# Designing a nanobody against an Mce-related protein

The target is a cell entry (Mce) related family protein from Streptomycetaceae.

Target sequence: MNANPFNLRVIEEFRANGGAVGGEFAGTPLLLLTTRGARSGELRTTPLVYLPDADGRPHVFALNGGAPVAPAWYHNLRAHPESLRVELGGDAFPARAVEVTDPAEYEELWRRQTAAEPKFAAFRERAGRAIPVVRLERRG

Starting nanobody, numbered sequentially along the chain: QLQLVESGGGLVQAGGSMRLSCAASGTIFNYVVGWHRQAPGKQRELVAKIVHDYAEYDDSVKGRFTISRDNTKNTVYLQMNSLKVEDTAVYYCAAKLPARDRADYWGQGTQVTVSS

Modelled complex:
């Protein structure tokens, strides 16, 4: 479990309200991603902004707030891809990660995410690295 | 348990306009909401769908129909303009959670009849 008090409060509110989180996240699509630590093996749950495609499949951006290194959840996902779980709305499911590699699809997802959340453009530029975009699909 | 209720159907002359409403009993914020239609003797077909602010349309209605949503009223709308006799059908609202293949919830339908 990630011990960040802010994340813990967001997770609690998310689960209590069927995926709805108010305040600064009102109107923001959020999911909870649970990964297995790459080195520790411990489960960690992270609230993430997601972008749905037309079929509603969620996409998450490995931005780490614009930091020059990828977030821990992306490293964990790569190390233990079989251990992913997603909570979205009132649904919870084991997930499969598909990294978006087609350049046209990748840039369209970025265009849509930036239109929805303009700060993502600044985060992308600040990061100074290629940012993985991961689609999370139900595994069963 | 999400319930969906359609309204706004009826009789309209070709070339006219009509707006359908799909009122949900709870939040639809994370749902993919679609309008489907079924004409007599035909298979049910997706007409339009919306998730958050992203909408897609069947080619047969593109430019004539507009899907929209009001999350504060938990309602999805289908504005239908330049109606044709071929648009005559029962129109159904359906909702699914993301990462699902099929709609989890369906309304009872509302009849739209376009007369020549």

All structures and outcomes here come from calculation, and none has been measured.

## 1. L97Y

With the starting nanobody as the reference, what does L97Y in CDR3 do?

Result: Predicted binding is essentially unchanged, so leucine stays. Tyrosine keeps the contact with target D91 and adds target G90. Elsewhere, binder V51 and H52 gain packing, F29 and A99 lose some, and K96 loses a hydrogen bond, so the changes may cancel.

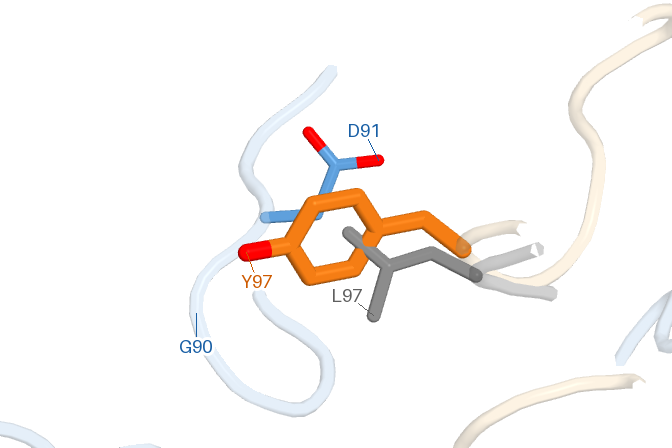
L97Y, with the old side chain in gray, the new one in orange, and target G90 and D91 in blue. Each close-up shows one of several predicted models, with close polar atoms joined by dashes; the discussion ignores those that don't recur across predictions.

## 2. H52Y

How does the larger ring of H52Y fare in CDR2?

Result: The design scores below the reference. Histidine lies against target P29 and P52 and hydrogen-bonds to target Y50. Tyrosine adds packing with target L51 and A116 but gives up that bond, and binder A99 loses its backbone bond to target R138. The extra packing apparently does not compensate.

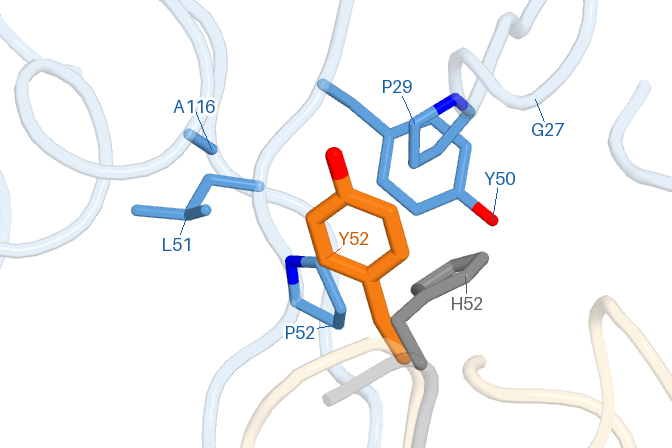
H52Y among target P29, Y50, L51, P52 and A116.

## 3. V32Y

What happens when V32Y puts an aromatic side chain in CDR1?

Result: The calculation strongly disfavors it. Valine only grazes the target loop of A54, D55 and G56, and with tyrosine the nanobody cannot be placed reliably. A lightly contacting residue may still have little room to grow.

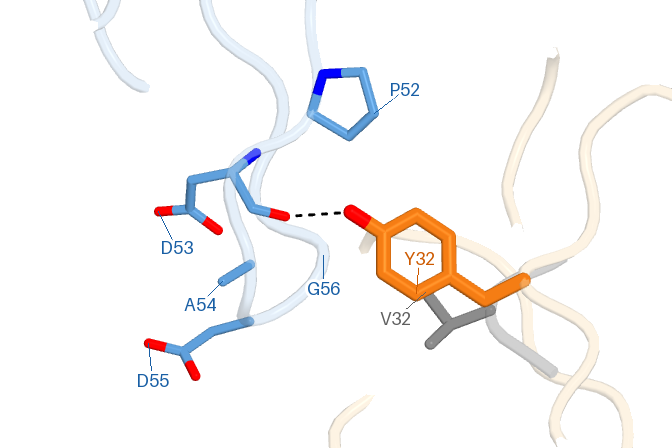
V32Y beside the target stretch from P52 to G56.

## 4. V32H

How does histidine at the same position, V32H, compare with the reference?

Result: Predicted binding is far weaker. Valine's light contact with target A54, D55 and G56 again gives way to an uncertain binding mode. Both rings fare badly, which suggests a size limit, though no dependable structure shows a clash.

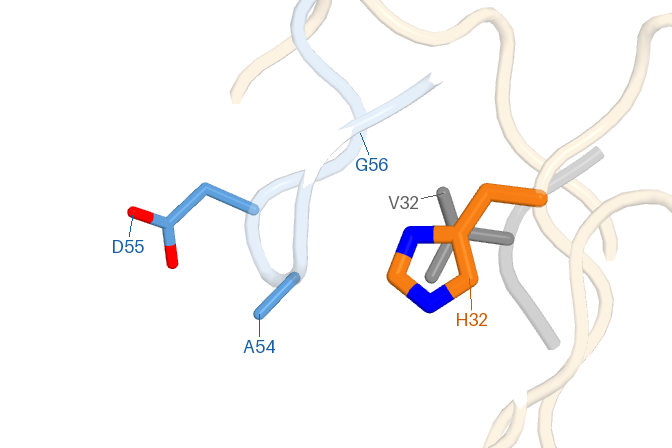
V32H next to target A54, D55 and G56.

## 5. N30H

What is the effect of N30H, which trades a CDR1 amide for an imidazole?

Result: It scores about level with the reference and is not kept. Asparagine hydrogen-bonds to target Y50 and touches target L88. Histidine does both, which may explain the tie, while its added packing against target Y50 and G89 brings no clear benefit.

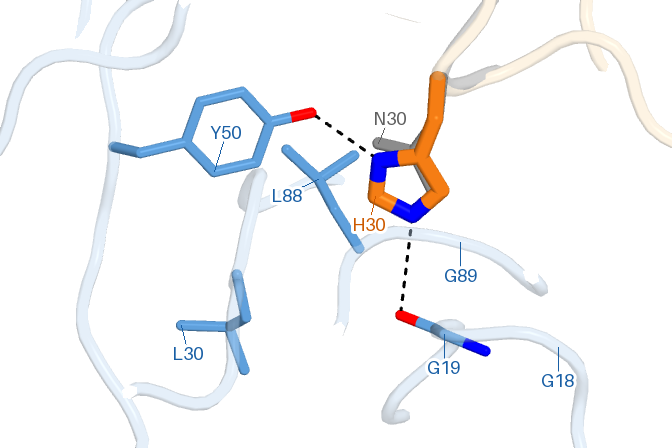
N30H with target Y50, L88 and G89.

## 6. P98D

What follows when P98D replaces the CDR3 proline with an acid?

Result: The design scores far below the reference. Proline rests against target G56 and L88, whereas aspartate leaves no trustworthy model of the complex. A plausible cause is the cost of stripping water from a carboxylate beside a nonpolar side chain.

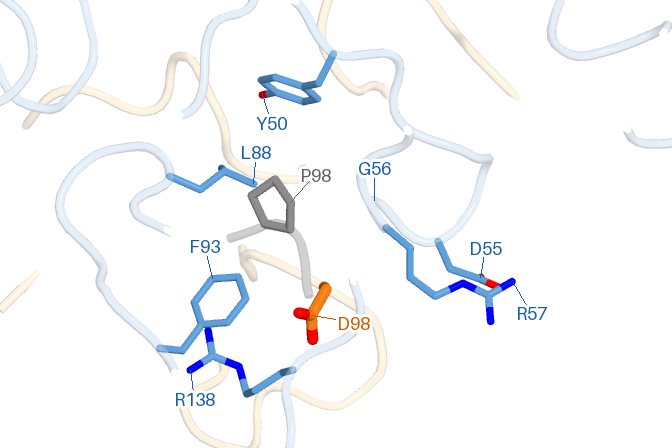
P98D near target Y50, D55, G56 and L88.

## 7. L97I

Does moving the side-chain branch with L97I make a difference?

Result: The calculation barely distinguishes the two, and the reference stands. Isoleucine meets target D91 just as leucine does, and binder H52 gains packing with target Y50. The exact shape at position 97 seems to matter little.

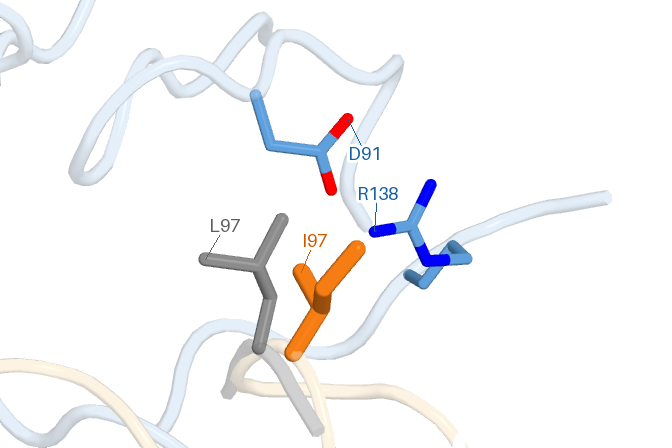
L97I with target D91 and R138.

## 8. Y54L

How does Y54L, from aromatic to aliphatic in CDR2, affect the design?

Result: It is predicted to bind more tightly and becomes the reference. Leucine contacts target D53, A54 and R112, as tyrosine does. Nearby, binder V51 gains packing with target A54, and binder H52 with target Y50. The smaller side chain may let CDR2 settle better, but the same gains accompany the neutral L97Y, so they do not fully explain the outcome.

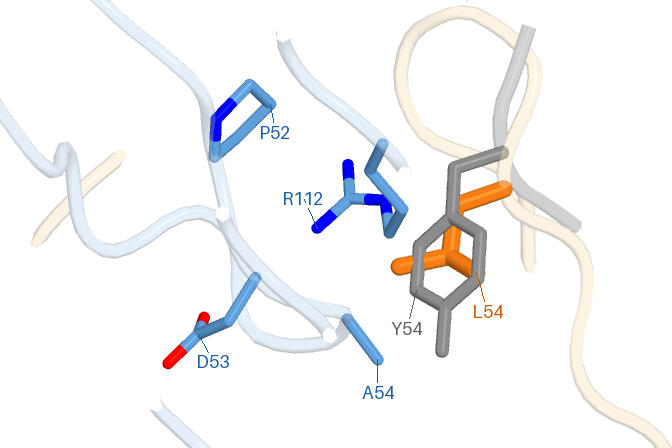
Y54L alongside target D53, A54 and R112.

## 9. V51L

With Y54L in place, what does one more carbon in CDR2 do in V51L?

Result: The mutation is heavily disfavored by the calculation. Valine sits against target P52 and A54, and with leucine no convincing bound arrangement emerges. The space beside this target segment probably suits a short side chain.

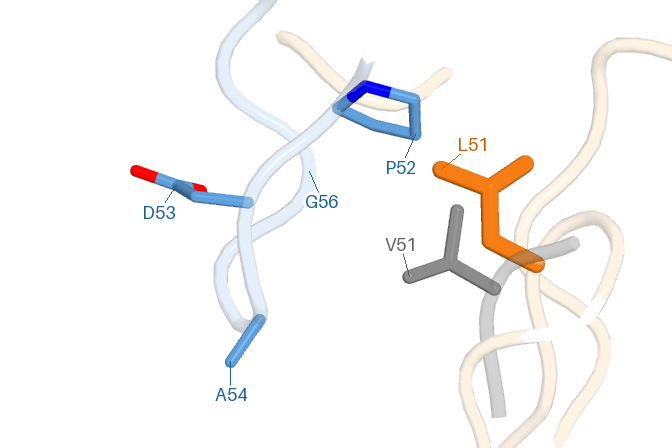
V51L facing target P52, D53 and A54.

## 10. R100D

What comes of reversing a CDR3 charge with R100D?

Result: Predicted binding is weaker. Arginine forms a salt bridge with target D91, although it also lies against the like-charged target R138. Aspartate makes no lasting contact with either, and binder K96 loses its bond to the target D55 backbone. The salt bridge appears to be worth more than relief from repulsion.

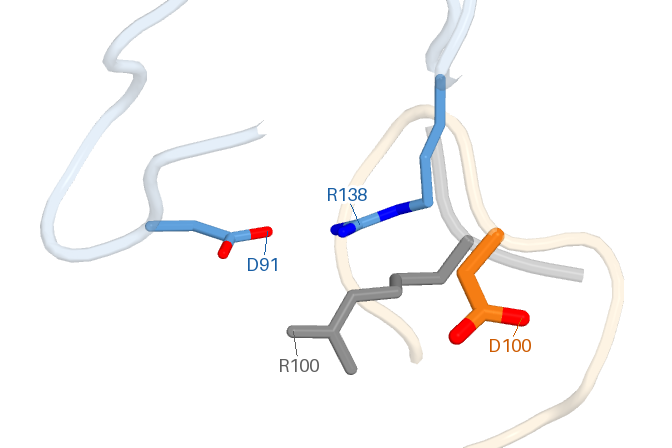
R100D near target D91 and R138.

## 11. N30Y

How does the calculation treat a tyrosine in CDR1, N30Y?

Result: It scores below the reference. Tyrosine keeps contact with target L88, adds packing with target G19 and G89, and hydrogen-bonds to the backbone of target G19 and A20. However, asparagine's bond to target Y50 is gone. Since the neutral histidine retains that bond, this particular partner seems to matter.

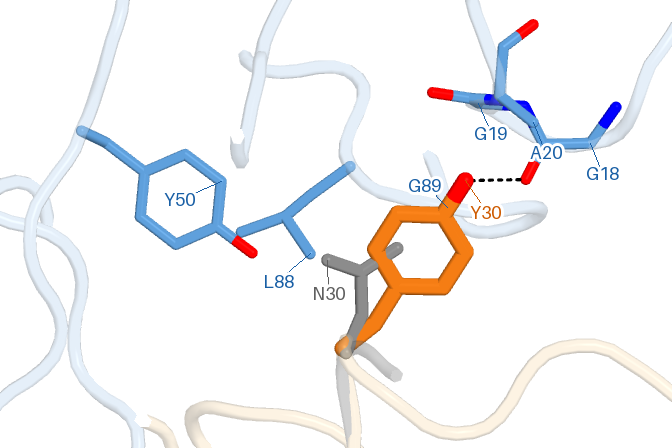
N30Y among target G19, A20, Y50, L88 and G89.

## 12. P98V

What happens when P98V exchanges the CDR3 proline for valine?

Result: The calculation favors it, making Y54L/P98V the reference. Valine keeps proline's contacts with target G56 and L88 and extends to target Y50 and P58. Binder A99 gains a backbone-to-backbone hydrogen bond with target G56 and touches target P58, while binder K49 bonds to the target A54 backbone. Removing the proline ring may free the loop to adjust while keeping the site nonpolar.

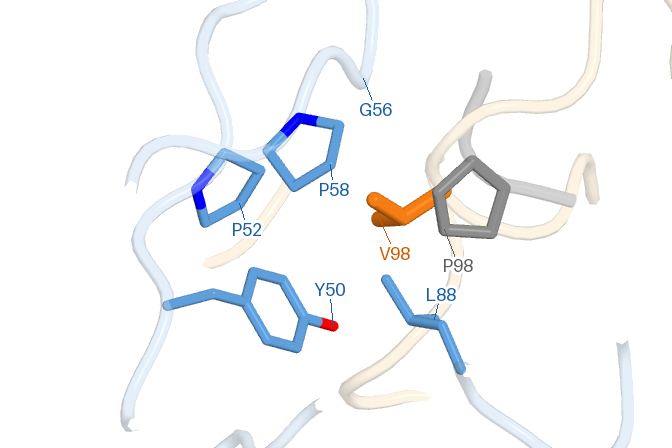
P98V with target Y50, G56, P58 and L88.

## 13. L54S

How does a small polar side chain, L54S, perform in CDR2?

Result: The design is predicted to bind more weakly. Serine touches target A54 and bonds to its backbone, but lacks leucine's contacts with target D53 and R112. Binder K49 also loses its own bond to target A54. Position 54 probably needs enough bulk to span this patch.

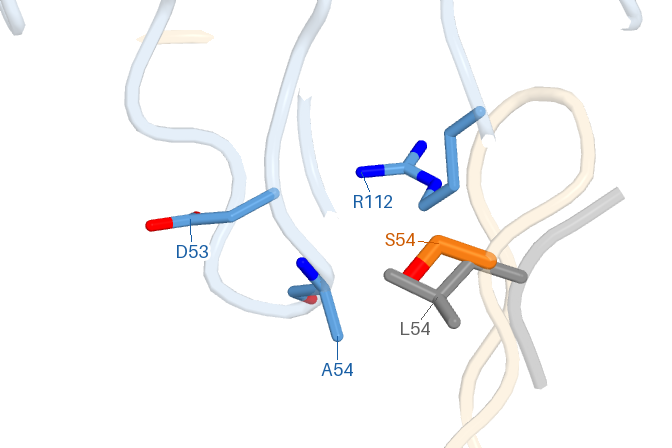
L54S beside target D53, A54 and R112.

## 14. A99E

What does adding a negative charge to CDR3 with A99E do?

Result: Predicted binding is much weaker. Glutamate keeps alanine's contacts with target F93 and R138 and engages R138 further, but loses the backbone pairing with target G56 and the packing with target P58. Binder K49, K96 and V98 lose contacts too, although binder D53 gains a salt bridge to target R112. The longer, charged side chain likely shifts CDR3 out of place.

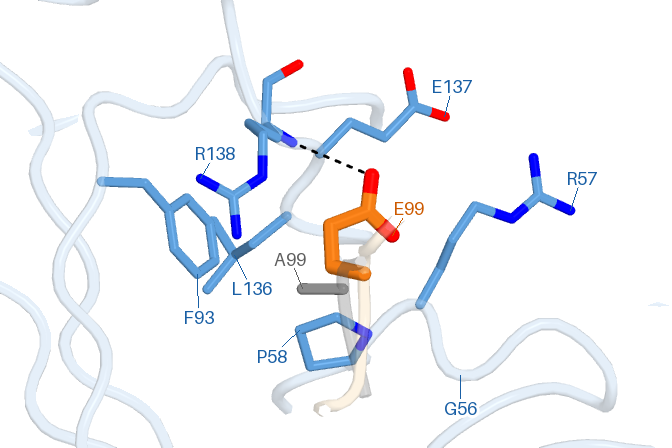
A99E among target G56, P58, F93 and R138.

## 15. V51M

How does the long, flexible side chain of V51M compare with valine?

Result: It is disfavored by the calculation. Methionine still touches target P52, but binder K49 loses its bond to target A54, and binder A99 parts from target P58. Together with V51L, this suggests a cramped site that a flexible chain disturbs less.

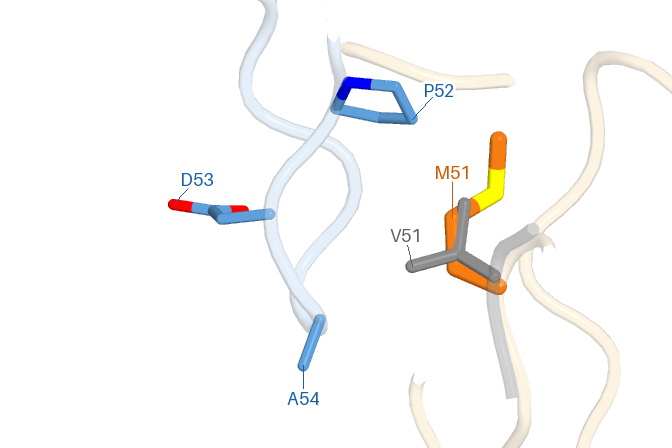
V51M next to target P52, D53 and A54.

## 16. F29L

What is the effect of swapping a CDR1 ring for a branched chain in F29L?

Result: The design scores above the reference and replaces it. Phenylalanine contacts target T28 and P29, and leucine also reaches target G27. Binder D53 gains packing and a salt bridge with target R112, and binder H52 trades target P29 for L51, while binder K49 and A99 lose some packing. The benefit may come from a small repositioning of the whole nanobody.

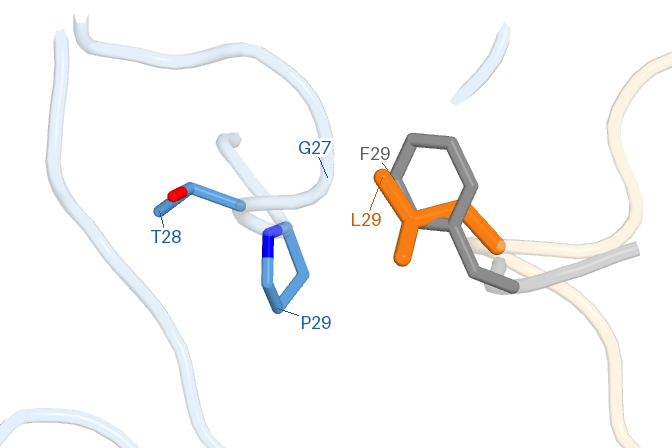
F29L against target G27, T28 and P29.

## 17. L97N

In the F29L/Y54L/P98V reference, how does the amide of L97N fare?

Result: The design is predicted to bind far more weakly. Leucine lies against target L88 and D91, whereas asparagine only brushes target L88 and G89. Binder K49 and K96 also lose their hydrogen bonds to the target backbone. With tyrosine and isoleucine tolerated earlier, the position seems to need substantial nonpolar surface.

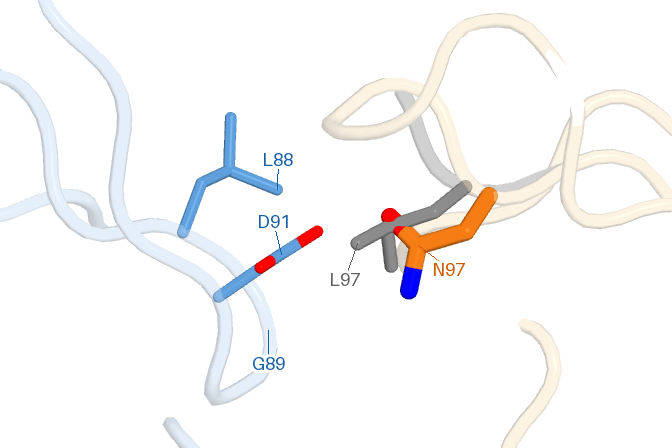
L97N near target L88, G89 and D91.

## 18. V98A

What does trimming the CDR3 valine with V98A change?

Result: Predicted binding is about the same, and valine is retained. Valine contacts target Y50, P52, P58 and L88, while alanine contacts target G56 and L88. The earlier gain from P98V may therefore owe more to replacing proline with another small nonpolar residue than to valine's wider packing.

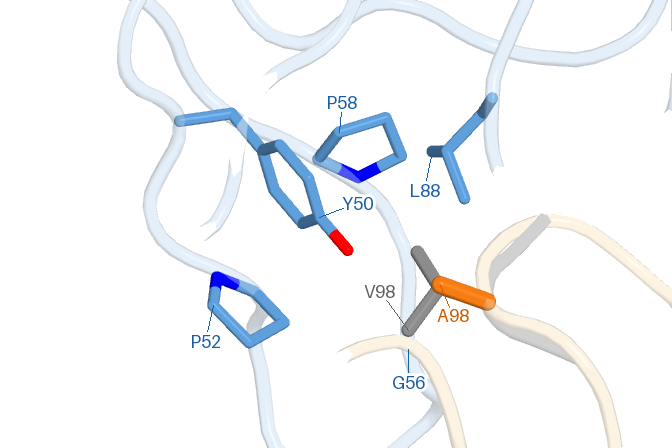
V98A with target Y50, P52, G56, P58 and L88.

## What this target wants from a binder

The best design is F29L/Y54L/P98V, which scores far above the starting nanobody and has a confidently predicted interface.

Final sequence: QLQLVESGGGLVQAGGSMRLSCAASGTILNYVVGWHRQAPGKQRELVAKIVHDLAEYDDSVKGRFTISRDNTKNTVYLQMNSLKVEDTAVYYCAAKLVARDRADYWGQGTQVTVSS

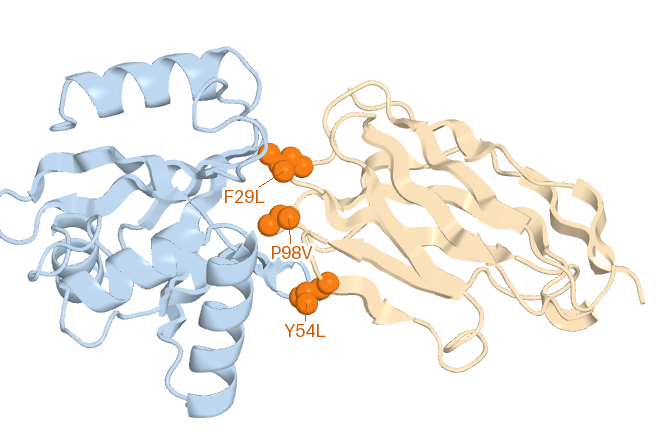
The final complex, with the target in pale blue, the binder in pale orange, and the side chains of F29L/Y54L/P98V as orange spheres.

In CDR1, the predictions favor leucine over phenylalanine at 29, against target G27 to P29. Position 30 does best with asparagine or histidine, either of which can hydrogen-bond to target Y50.

In CDR2, they favor compact valine at 51, histidine over tyrosine at 52, and leucine at 54, together covering target L51 to A54. Binder K49 and D53 form salt bridges to target D55 and R112, respectively, though neither is tested by mutation.

In CDR3, they favor a sizeable hydrophobic residue at 97 and valine or alanine at 98, both by target L88. Alanine at 99 allows backbone pairing with target G56, and arginine at 100 pairs with target D91.

The predictions argue against enlarging binder positions 32 and 51, placing tyrosine at 30, putting small polar residues at 54 or 97, and introducing acids at 98 to 100.